# Tuning a nanobody against a HicB-like antitoxin

The target, a HicB-like antitoxin domain-containing protein from Dehalococcoides mccartyi: METISKNLDYYMGLPYTVVIEPDEDNDGGTYYVARALELTGCIGDGDTPEEALESLAIHKRMWIESQLADGASIPEPQQKFNDYTKLIA

The starting nanobody: QVQLQESGGGLVQAGGSLRLSCAASGTILSDLRSGWYRQAPGKEREFVAAITIFGSTDYADSVKGRFTISRDNAKNTVYLQMNSLKPEDTAVYYCAVSFLNHGSYDNPDYWGQGTQVTVSS

Computed backbone of the complex, before any changes:
């Protein structure tokens, strides 16, 4: 009946939907932008897709920390598989 | 609550050198793009230099070859080494950080308070 405490580690482990797209900087060079679709405004970027993902993880941690400090709700991924039948019991 | 504190500004003769420091609290600078900006009286703030979380650097054309940005992760501090200073380098210099490593330099996420650099003839 009581919910499990949801801390930073809980949210960092959730399977958020990540999209990585190339983009063009002002000098015409290519870089990559990674977005966590469920977390509005949570993006990262880098010279490679791997760097963009690392940048996204850093930004996501800071975003989640801020929301937790404010007591705000944090969106969870739509396709999260929880055993909700056990939570109802 | 990210706080950025610049230091090392002052008066210097043309041709001289100065090293600016920006110490951060409330964040880890190795997790953010750090940058230096400057604003001369009556002018818009302009980009000077940046260093990404991965160590890549970029500079405004007006300072290339004279200024060097670096970061000391152990001290959580970013530096701007300014050599061969000119009177046109006179400005308030600001430290700033951003979550993004690429794209526009126009809108950093956090700013310092600024430190005055004056280059005299």
């Amino acid at each position: 009946m009581e919910t499990i405490s949801k801390n930073l580690d809980y949210y960092m482990g959730l399977p958020y939907t990540v999209v990585i797209e190339p983009d063009e900087d002002n000098d015409g060079g290519t870089y990559y932008v990674a977005r966590a679709l469920e977390l509005t405004g949570c993006i990262g970027d880098g010279d490679t897709p791997e760097e963009a993902l690392e940048s996204l993880a850093i930004h996501k941690r800071m975003w989640i920390e801020s929301q937790l400090a404010d007591g705000a709700s944090i969106p969870e991924p739509q396709q999260k598989f929880n055993d909700y039948t056990k939570l109802i019991a | 609550q990210v706080q950025l504190q610049e230091s090392g500004g002052g008066l210097v003769q043309a041709g001289g050198s100065l090293r600016l420091s920006c110490a951060a609290s409330g964040t880890i600078l190795s997790d953010l793009r750090s940058g230096w900006y400057r604003q001369a009286p009556g002018k818009e703030r302009e980009f000077v230099a940046a260093i990404t979380i991965f160590g890549s650097t970029d500079y405004a054309d007006s300072v290339k070859g004279r200024f060097t940005i670096s970061r000391d992760n152990a001290k959580n501090t970013v530096y701007l080494q300014m050599n061969s200073l000119k009177p046109e380098d006179t400005a308030v210099y600001y430290c700033a950080v951003s979550f993004l490593n690429h794209g526009s330099y126009d809108n950093p996420d956090y700013w310092g308070q600024g430190t005055q650099v004056t280059v005299s003839s």

The target site combines a helical face, running from Glu51 to Met62, with strands and loops that carry Asp23, Asp25, Tyr31 and the stretch from Ile43 to Asp47. Numbering is sequential along each chain, with no antibody scheme.

All structures and binding changes here are computed, and none is confirmed by measurement. Each step modifies the reference, meaning the best design so far. Initially that is the starting nanobody, which has no reliable modelled pose.

## 1. Y105R

Binder Tyr105, in CDR3, has no contacts we can assign yet. Predicted binding after Y105R remains comparable. The arginine only grazes target Asn26, and we keep the tyrosine.

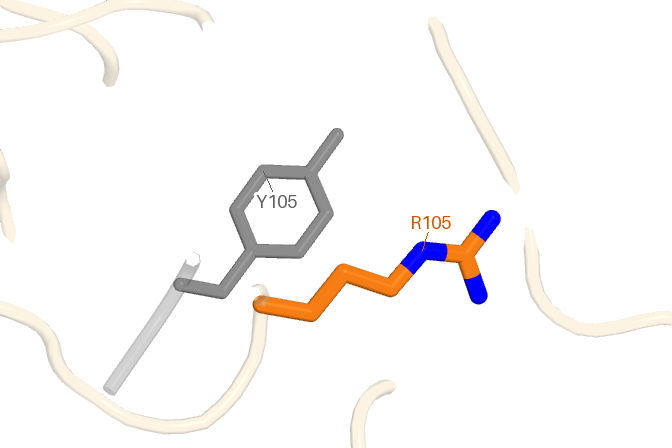
Y105R, with the old side chain gray and the new one orange; target residues, blue in these close-ups, are too distant to appear. Throughout, dashed lines are the polar contacts of just the one model drawn; only those that persist from model to model count as bonds in the text.

## 2. S104D

Next door, binder Ser104 also has no known partner. For S104D, the computed call is no real change from the reference. The aspartate finds no lasting contact and is set aside.

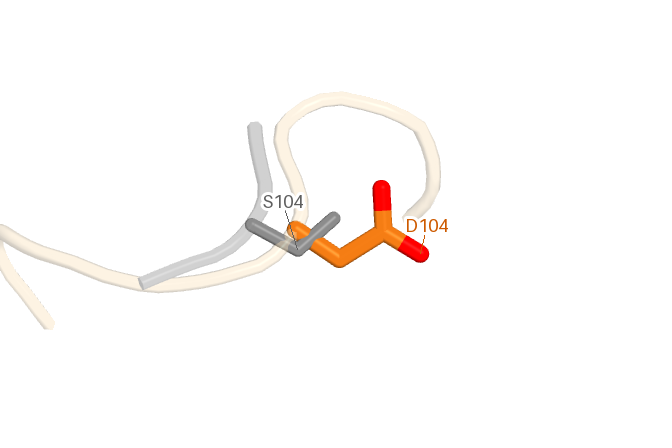
S104D, with no target residue near enough to draw.

## 3. L100A

This replacement trims CDR3's Leu100, whose contacts are likewise unknown. With L100A, the reference is expected to be roughly matched. The pose stays uncertain, so we learn little and retain leucine.

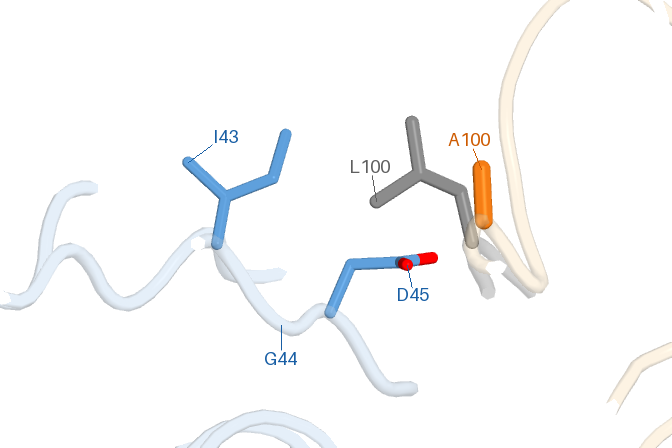
L100A beside target Ile43, Gly44 and Asp45.

## 4. F54W

Binder Phe54, in CDR2, has no defined partner either. With F54W, the predicted hold on the target tightens, giving a new reference.

Trp54 lies against target Gly46, Glu51 and Ser55 and hydrogen-bonds to Glu54. Tryptophan offers a broader ring than phenylalanine plus an NH donor, which plausibly helps anchor it on this polar surface.

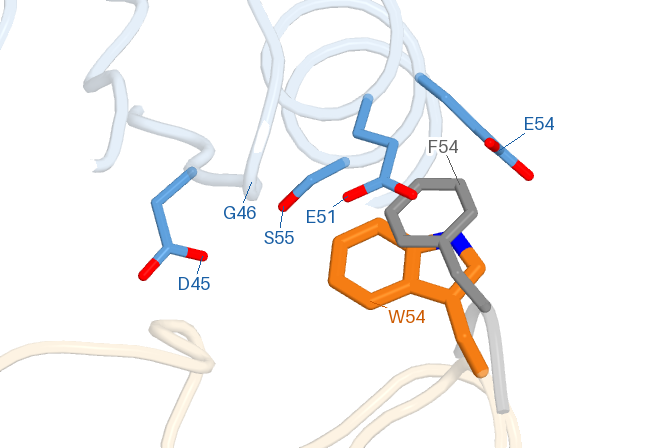
F54W with target Asp45, Gly46, Glu51, Glu54 and Ser55.

## 5. F99Y and S104D

In CDR3, Phe99 rests on target His59 and Met62, while Ser104 brushes target Asn26. Modelling F99Y and S104D together gives improved binding, and both are carried forward.

Tyr99 keeps the same partners, and Asp104 has no steady one. These contacts don't explain the gain, and neither replacement can be credited alone.

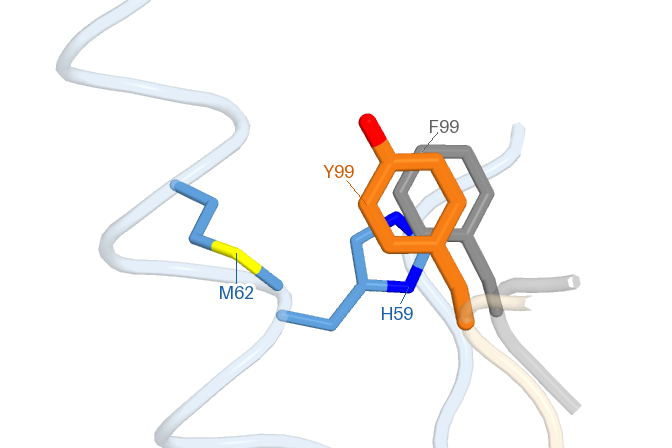
F99Y with target His59 and Met62.

## 6. Y99R

Binder Tyr99 now sits against target His59 and Met62. Predicted binding deteriorates after Y99R, so tyrosine stays.

Arg99 still touches His59 and adds a backbone hydrogen bond to it, but loses Met62. A flexible, charged chain is probably a poorer partner for methionine than an aromatic ring.

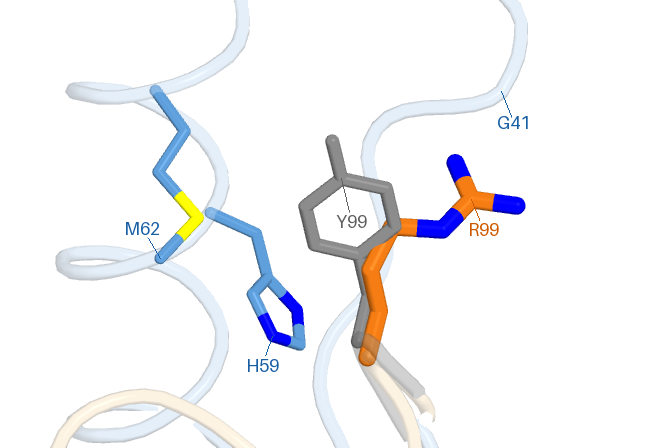
Y99R with target Gly41, His59 and Met62.

## 7. D31P

Binder Asp31, in CDR1, leans on target Ile58 and Met62. For D31P, the computed call is much weaker binding, and the replacement is dropped.

The variant has no dependable pose. Proline removes both a charge and a backbone NH, and may force the loop into an unsuitable shape.

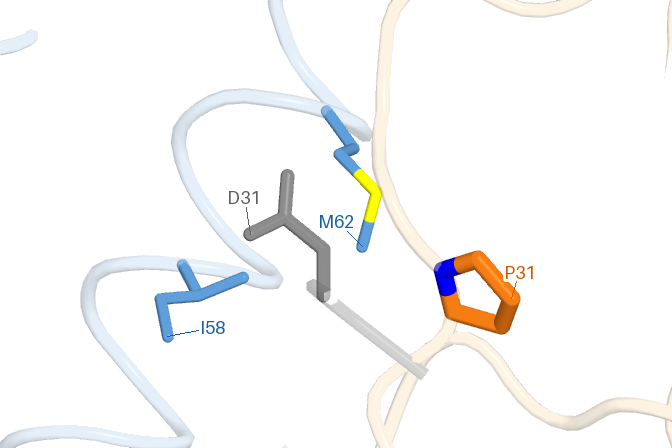
D31P overlaid on the earlier design's pose, with target Ile58 and Met62.

## 8. Y99H

We return to binder Tyr99 and its partners, target His59 and Met62. Against Y99H, the reference is expected to remain the better binder.

His99 touches the same residues, so the contacts alone don't explain the loss. Its smaller, more polar ring may cover them less effectively.

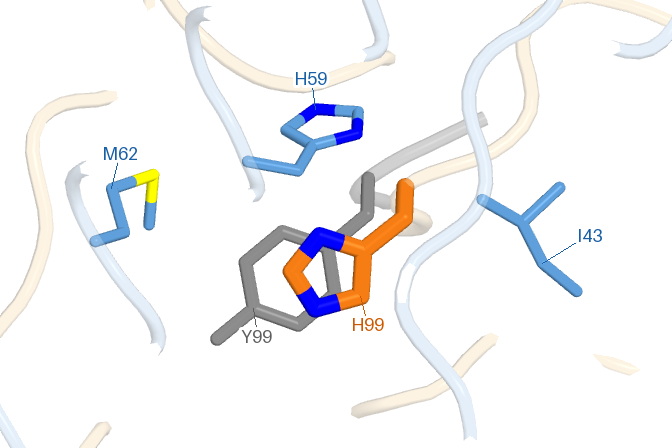
Y99H with target Ile43, His59 and Met62.

## 9. W54R

Binder Trp54 covers target Gly46, Glu51 and Ser55 and hydrogen-bonds to Glu54. With W54R, the predicted hold loosens sharply, and we keep tryptophan.

No reliable pose survives. Arginine might seem a natural partner for the glutamates, but the broad ring apparently matters more than complementary charge.

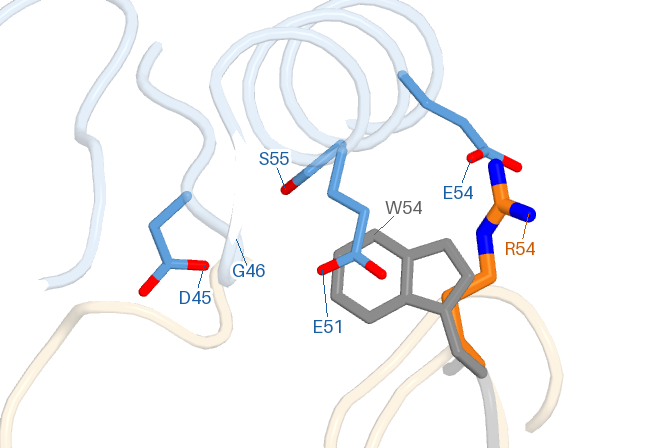
W54R overlaid on the earlier design's pose, with target Asp45, Gly46, Glu51, Glu54 and Ser55.

## 10. L100A

In the current reference, binder Leu100 lies along target Ile43, Gly44 and Asp45. The model gives impaired binding for L100A, so leucine stays.

Ala100 just reaches Asp45 and leaves the rest uncovered. The same replacement looked neutral in step 3, probably because there was no settled interface to damage.

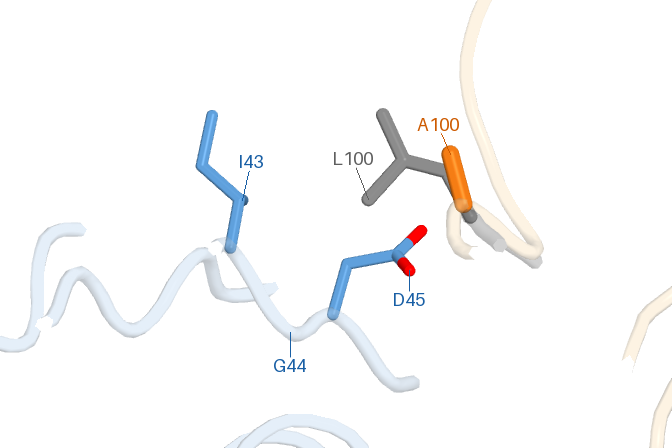
L100A against target Ile43, Gly44 and Asp45.

## 11. Y99D

Here an acid replaces binder Tyr99, which contacts target His59 and Met62. Predicted binding deteriorates greatly after Y99D, and the reference stands.

The pose becomes uncertain. Aspartate is short and costly to strip of water, fitting the view from steps 6 and 8 that this patch prefers a large, mostly nonpolar ring.

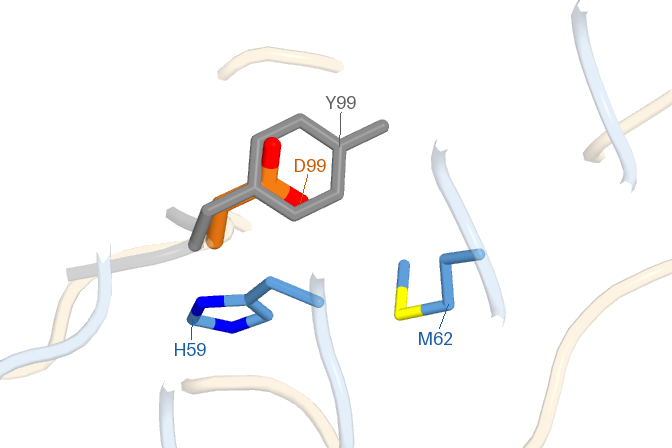
Y99D with target His59 and Met62.

## 12. L32F

Binder Leu32, in CDR1, touches target Met62. For L32F, the computed call is stronger binding, making this the new reference.

Phe32 stays on Met62, and binder Ile53 now meets target Ser55. Aromatic rings pair well with methionine's polarizable sulfur, and the extra bulk may also help seat CDR2.

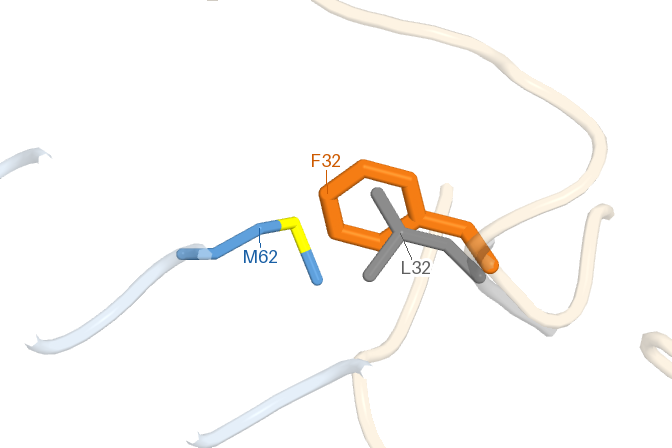
L32F with target Met62.

## 13. L100N

Binder Leu100 still lies along target Ile43, Gly44 and Asp45. Faced with L100N, the reference is expected to stay ahead.

Asn100 only skims Asp45, and a new hydrogen bond from binder His102 to that residue doesn't compensate. Asparagine is close to leucine in size, so together with alanine it suggests a need for hydrophobic bulk.

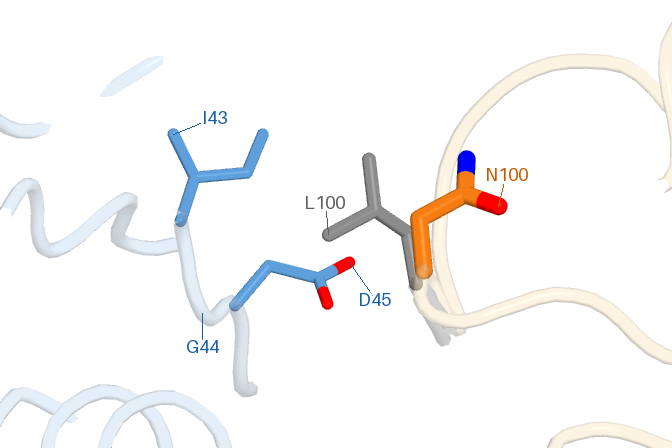
L100N with target Ile43, Gly44 and Asp45.

## 14. I53V

This replacement takes a single carbon from CDR2's Ile53, which rests on target Ser55. With I53V, the predicted hold loosens dramatically, so isoleucine is retained.

Val53 has no stable contact, and binder Trp54 loses its packing on target Glu51 and Ser55 and its hydrogen bond to Glu54. Hydrogen bonds appear elsewhere, from binder Asp31 to target His59 and from binder His102 and Gly103 to target Asp25. Even so, Ile53 seems more valuable, probably because it positions the tryptophan.

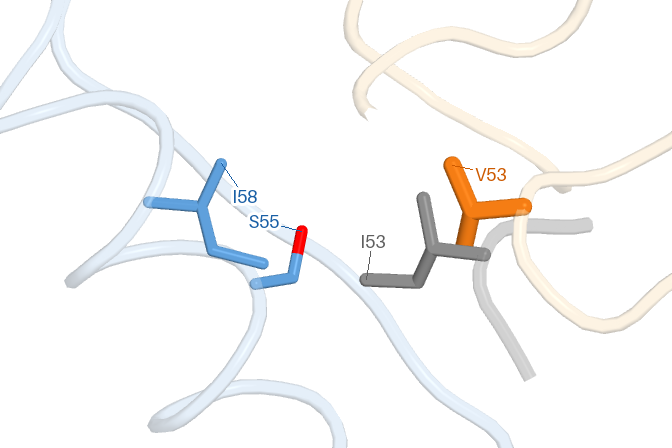
I53V with target Ser55 and Ile58.

## 15. G103P

Binder Gly103, in CDR3, makes no consistent contact with the target. Modelling G103P gives improved binding, and it joins the reference.

Pro103 has no steady partner either, but its neighbors shift. Binder His102 gives up packing on target Asp45 and Gly46 and a hydrogen bond to Asp47, and instead packs against and hydrogen-bonds to Asp25. Binder Asp104 also approaches Asp25, despite their like charges. Proline may help by stiffening the loop in a useful shape.

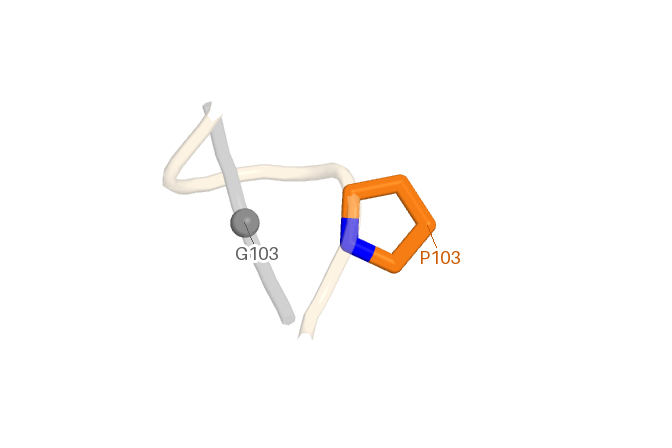
G103P, with no target residue close enough to show.

## 16. Y105R

Binder Tyr105 now contacts target Tyr31 and Asp45 and hydrogen-bonds to Tyr31. Predicted binding improves after Y105R, which is carried forward.

Arg105 keeps both interactions with Tyr31 and forms a salt bridge with target Asp23. That likely outweighs the nearby positive charge of target Arg35 and the loss of binder His102's hydrogen bond to target Asp25. Unlike in step 1, the loop seems placed to use the arginine.

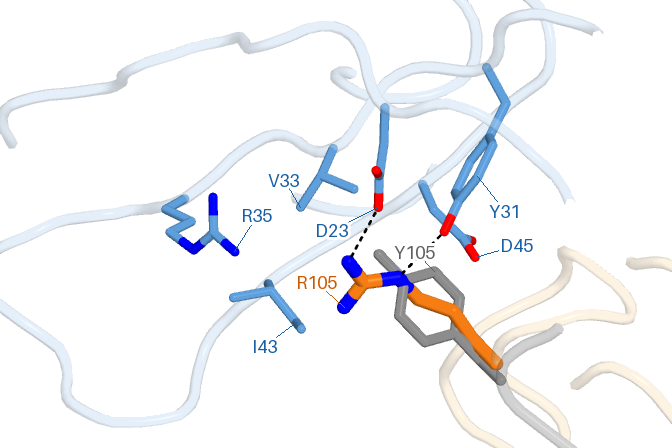
Y105R with target Asp23, Tyr31, Val33, Arg35, Ile43 and Asp45.

## 17. I53R

Binder Ile53, still against target Ser55, is exchanged for a long, charged residue. For I53R, the computed call is far weaker binding, and the replacement is discarded.

Arg53 forms a salt bridge with target Glu54 and touches Ile58. Binder Phe32 also reaches Ile58, and binder His102 regains its bond to target Asp25. But binder Trp54 no longer packs on Glu54 or Ser55. As with valine, unsettling the tryptophan appears to cost more than the new contacts repay.

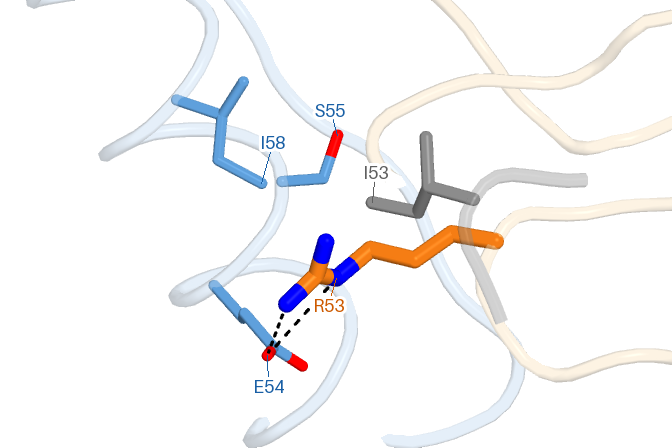
I53R with target Glu54, Ser55 and Ile58.

## 18. N101D

Binder Asn101, in CDR3, makes a backbone hydrogen bond with target Asp45. Against N101D, the reference is expected to remain much the better binder.

The variant cannot be placed reliably. Its shape hardly changes, so repulsion between the new negative charge and Asp45 is a likely cause.

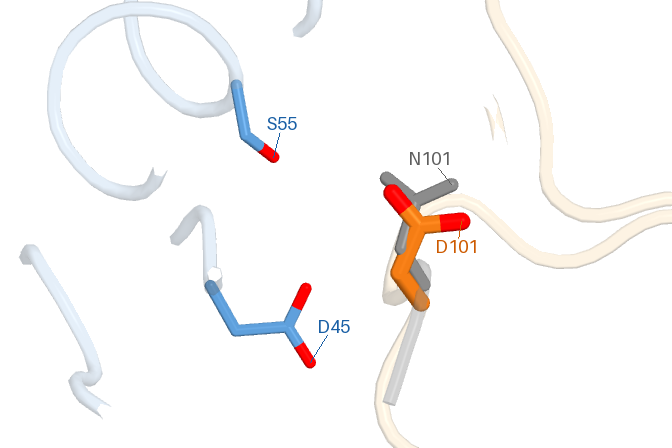
N101D with target Asp45 and Ser55.

## What this target wants

The best design comes from step 16 and carries L32F, F54W, F99Y, G103P, S104D and Y105R. It is predicted to bind far better than the start, with a confidently modelled interface.

Its sequence: QVQLQESGGGLVQAGGSLRLSCAASGTILSDFRSGWYRQAPGKEREFVAAITIWGSTDYADSVKGRFTISRDNAKNTVYLQMNSLKPEDTAVYYCAVSYLNHPDRDNPDYWGQGTQVTVSS

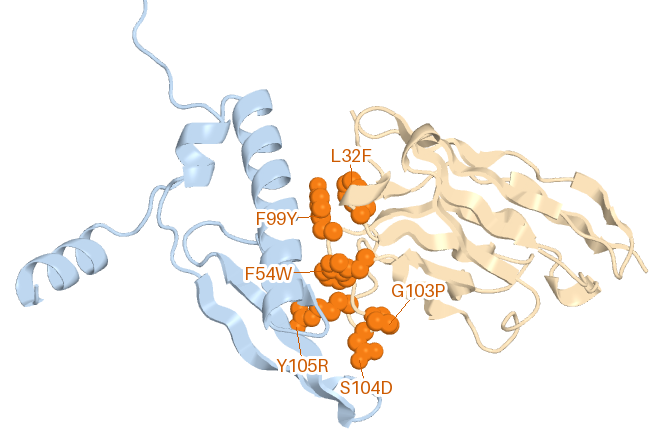
The final complex, with the target pale blue, the binder pale orange and side chains that differ from the start as orange spheres.

On the helical face, the predictions favor large aromatics: binder Trp54 across target Gly46, Glu51, Glu54 and Ser55, with Ile53 beside it, and binder Phe32 and Tyr99 on target Met62. Binder Asp31 adds packing and a salt bridge to target Arg61.

Along the strands, they favor hydrophobic Leu100 over target Ile43 to Asp45, and neutral Asn101, which joins binder His102 in backbone hydrogen bonding with Asp45. Once the loop is seated, proline suits binder position 103, and arginine at 105 pairs with target Asp23. Binder Asp104 hydrogen-bonds to target Asn26, though its own benefit is unproven.

They disfavor proline at binder position 31, shorter or charged side chains at 53, small or polar ones at 100, histidine or charged residues at 99, and an acid at 101. Although the site is acidic, arginine is predicted to hurt at 53, 54 and 99, so charge seems best added where it preserves the aromatic packing.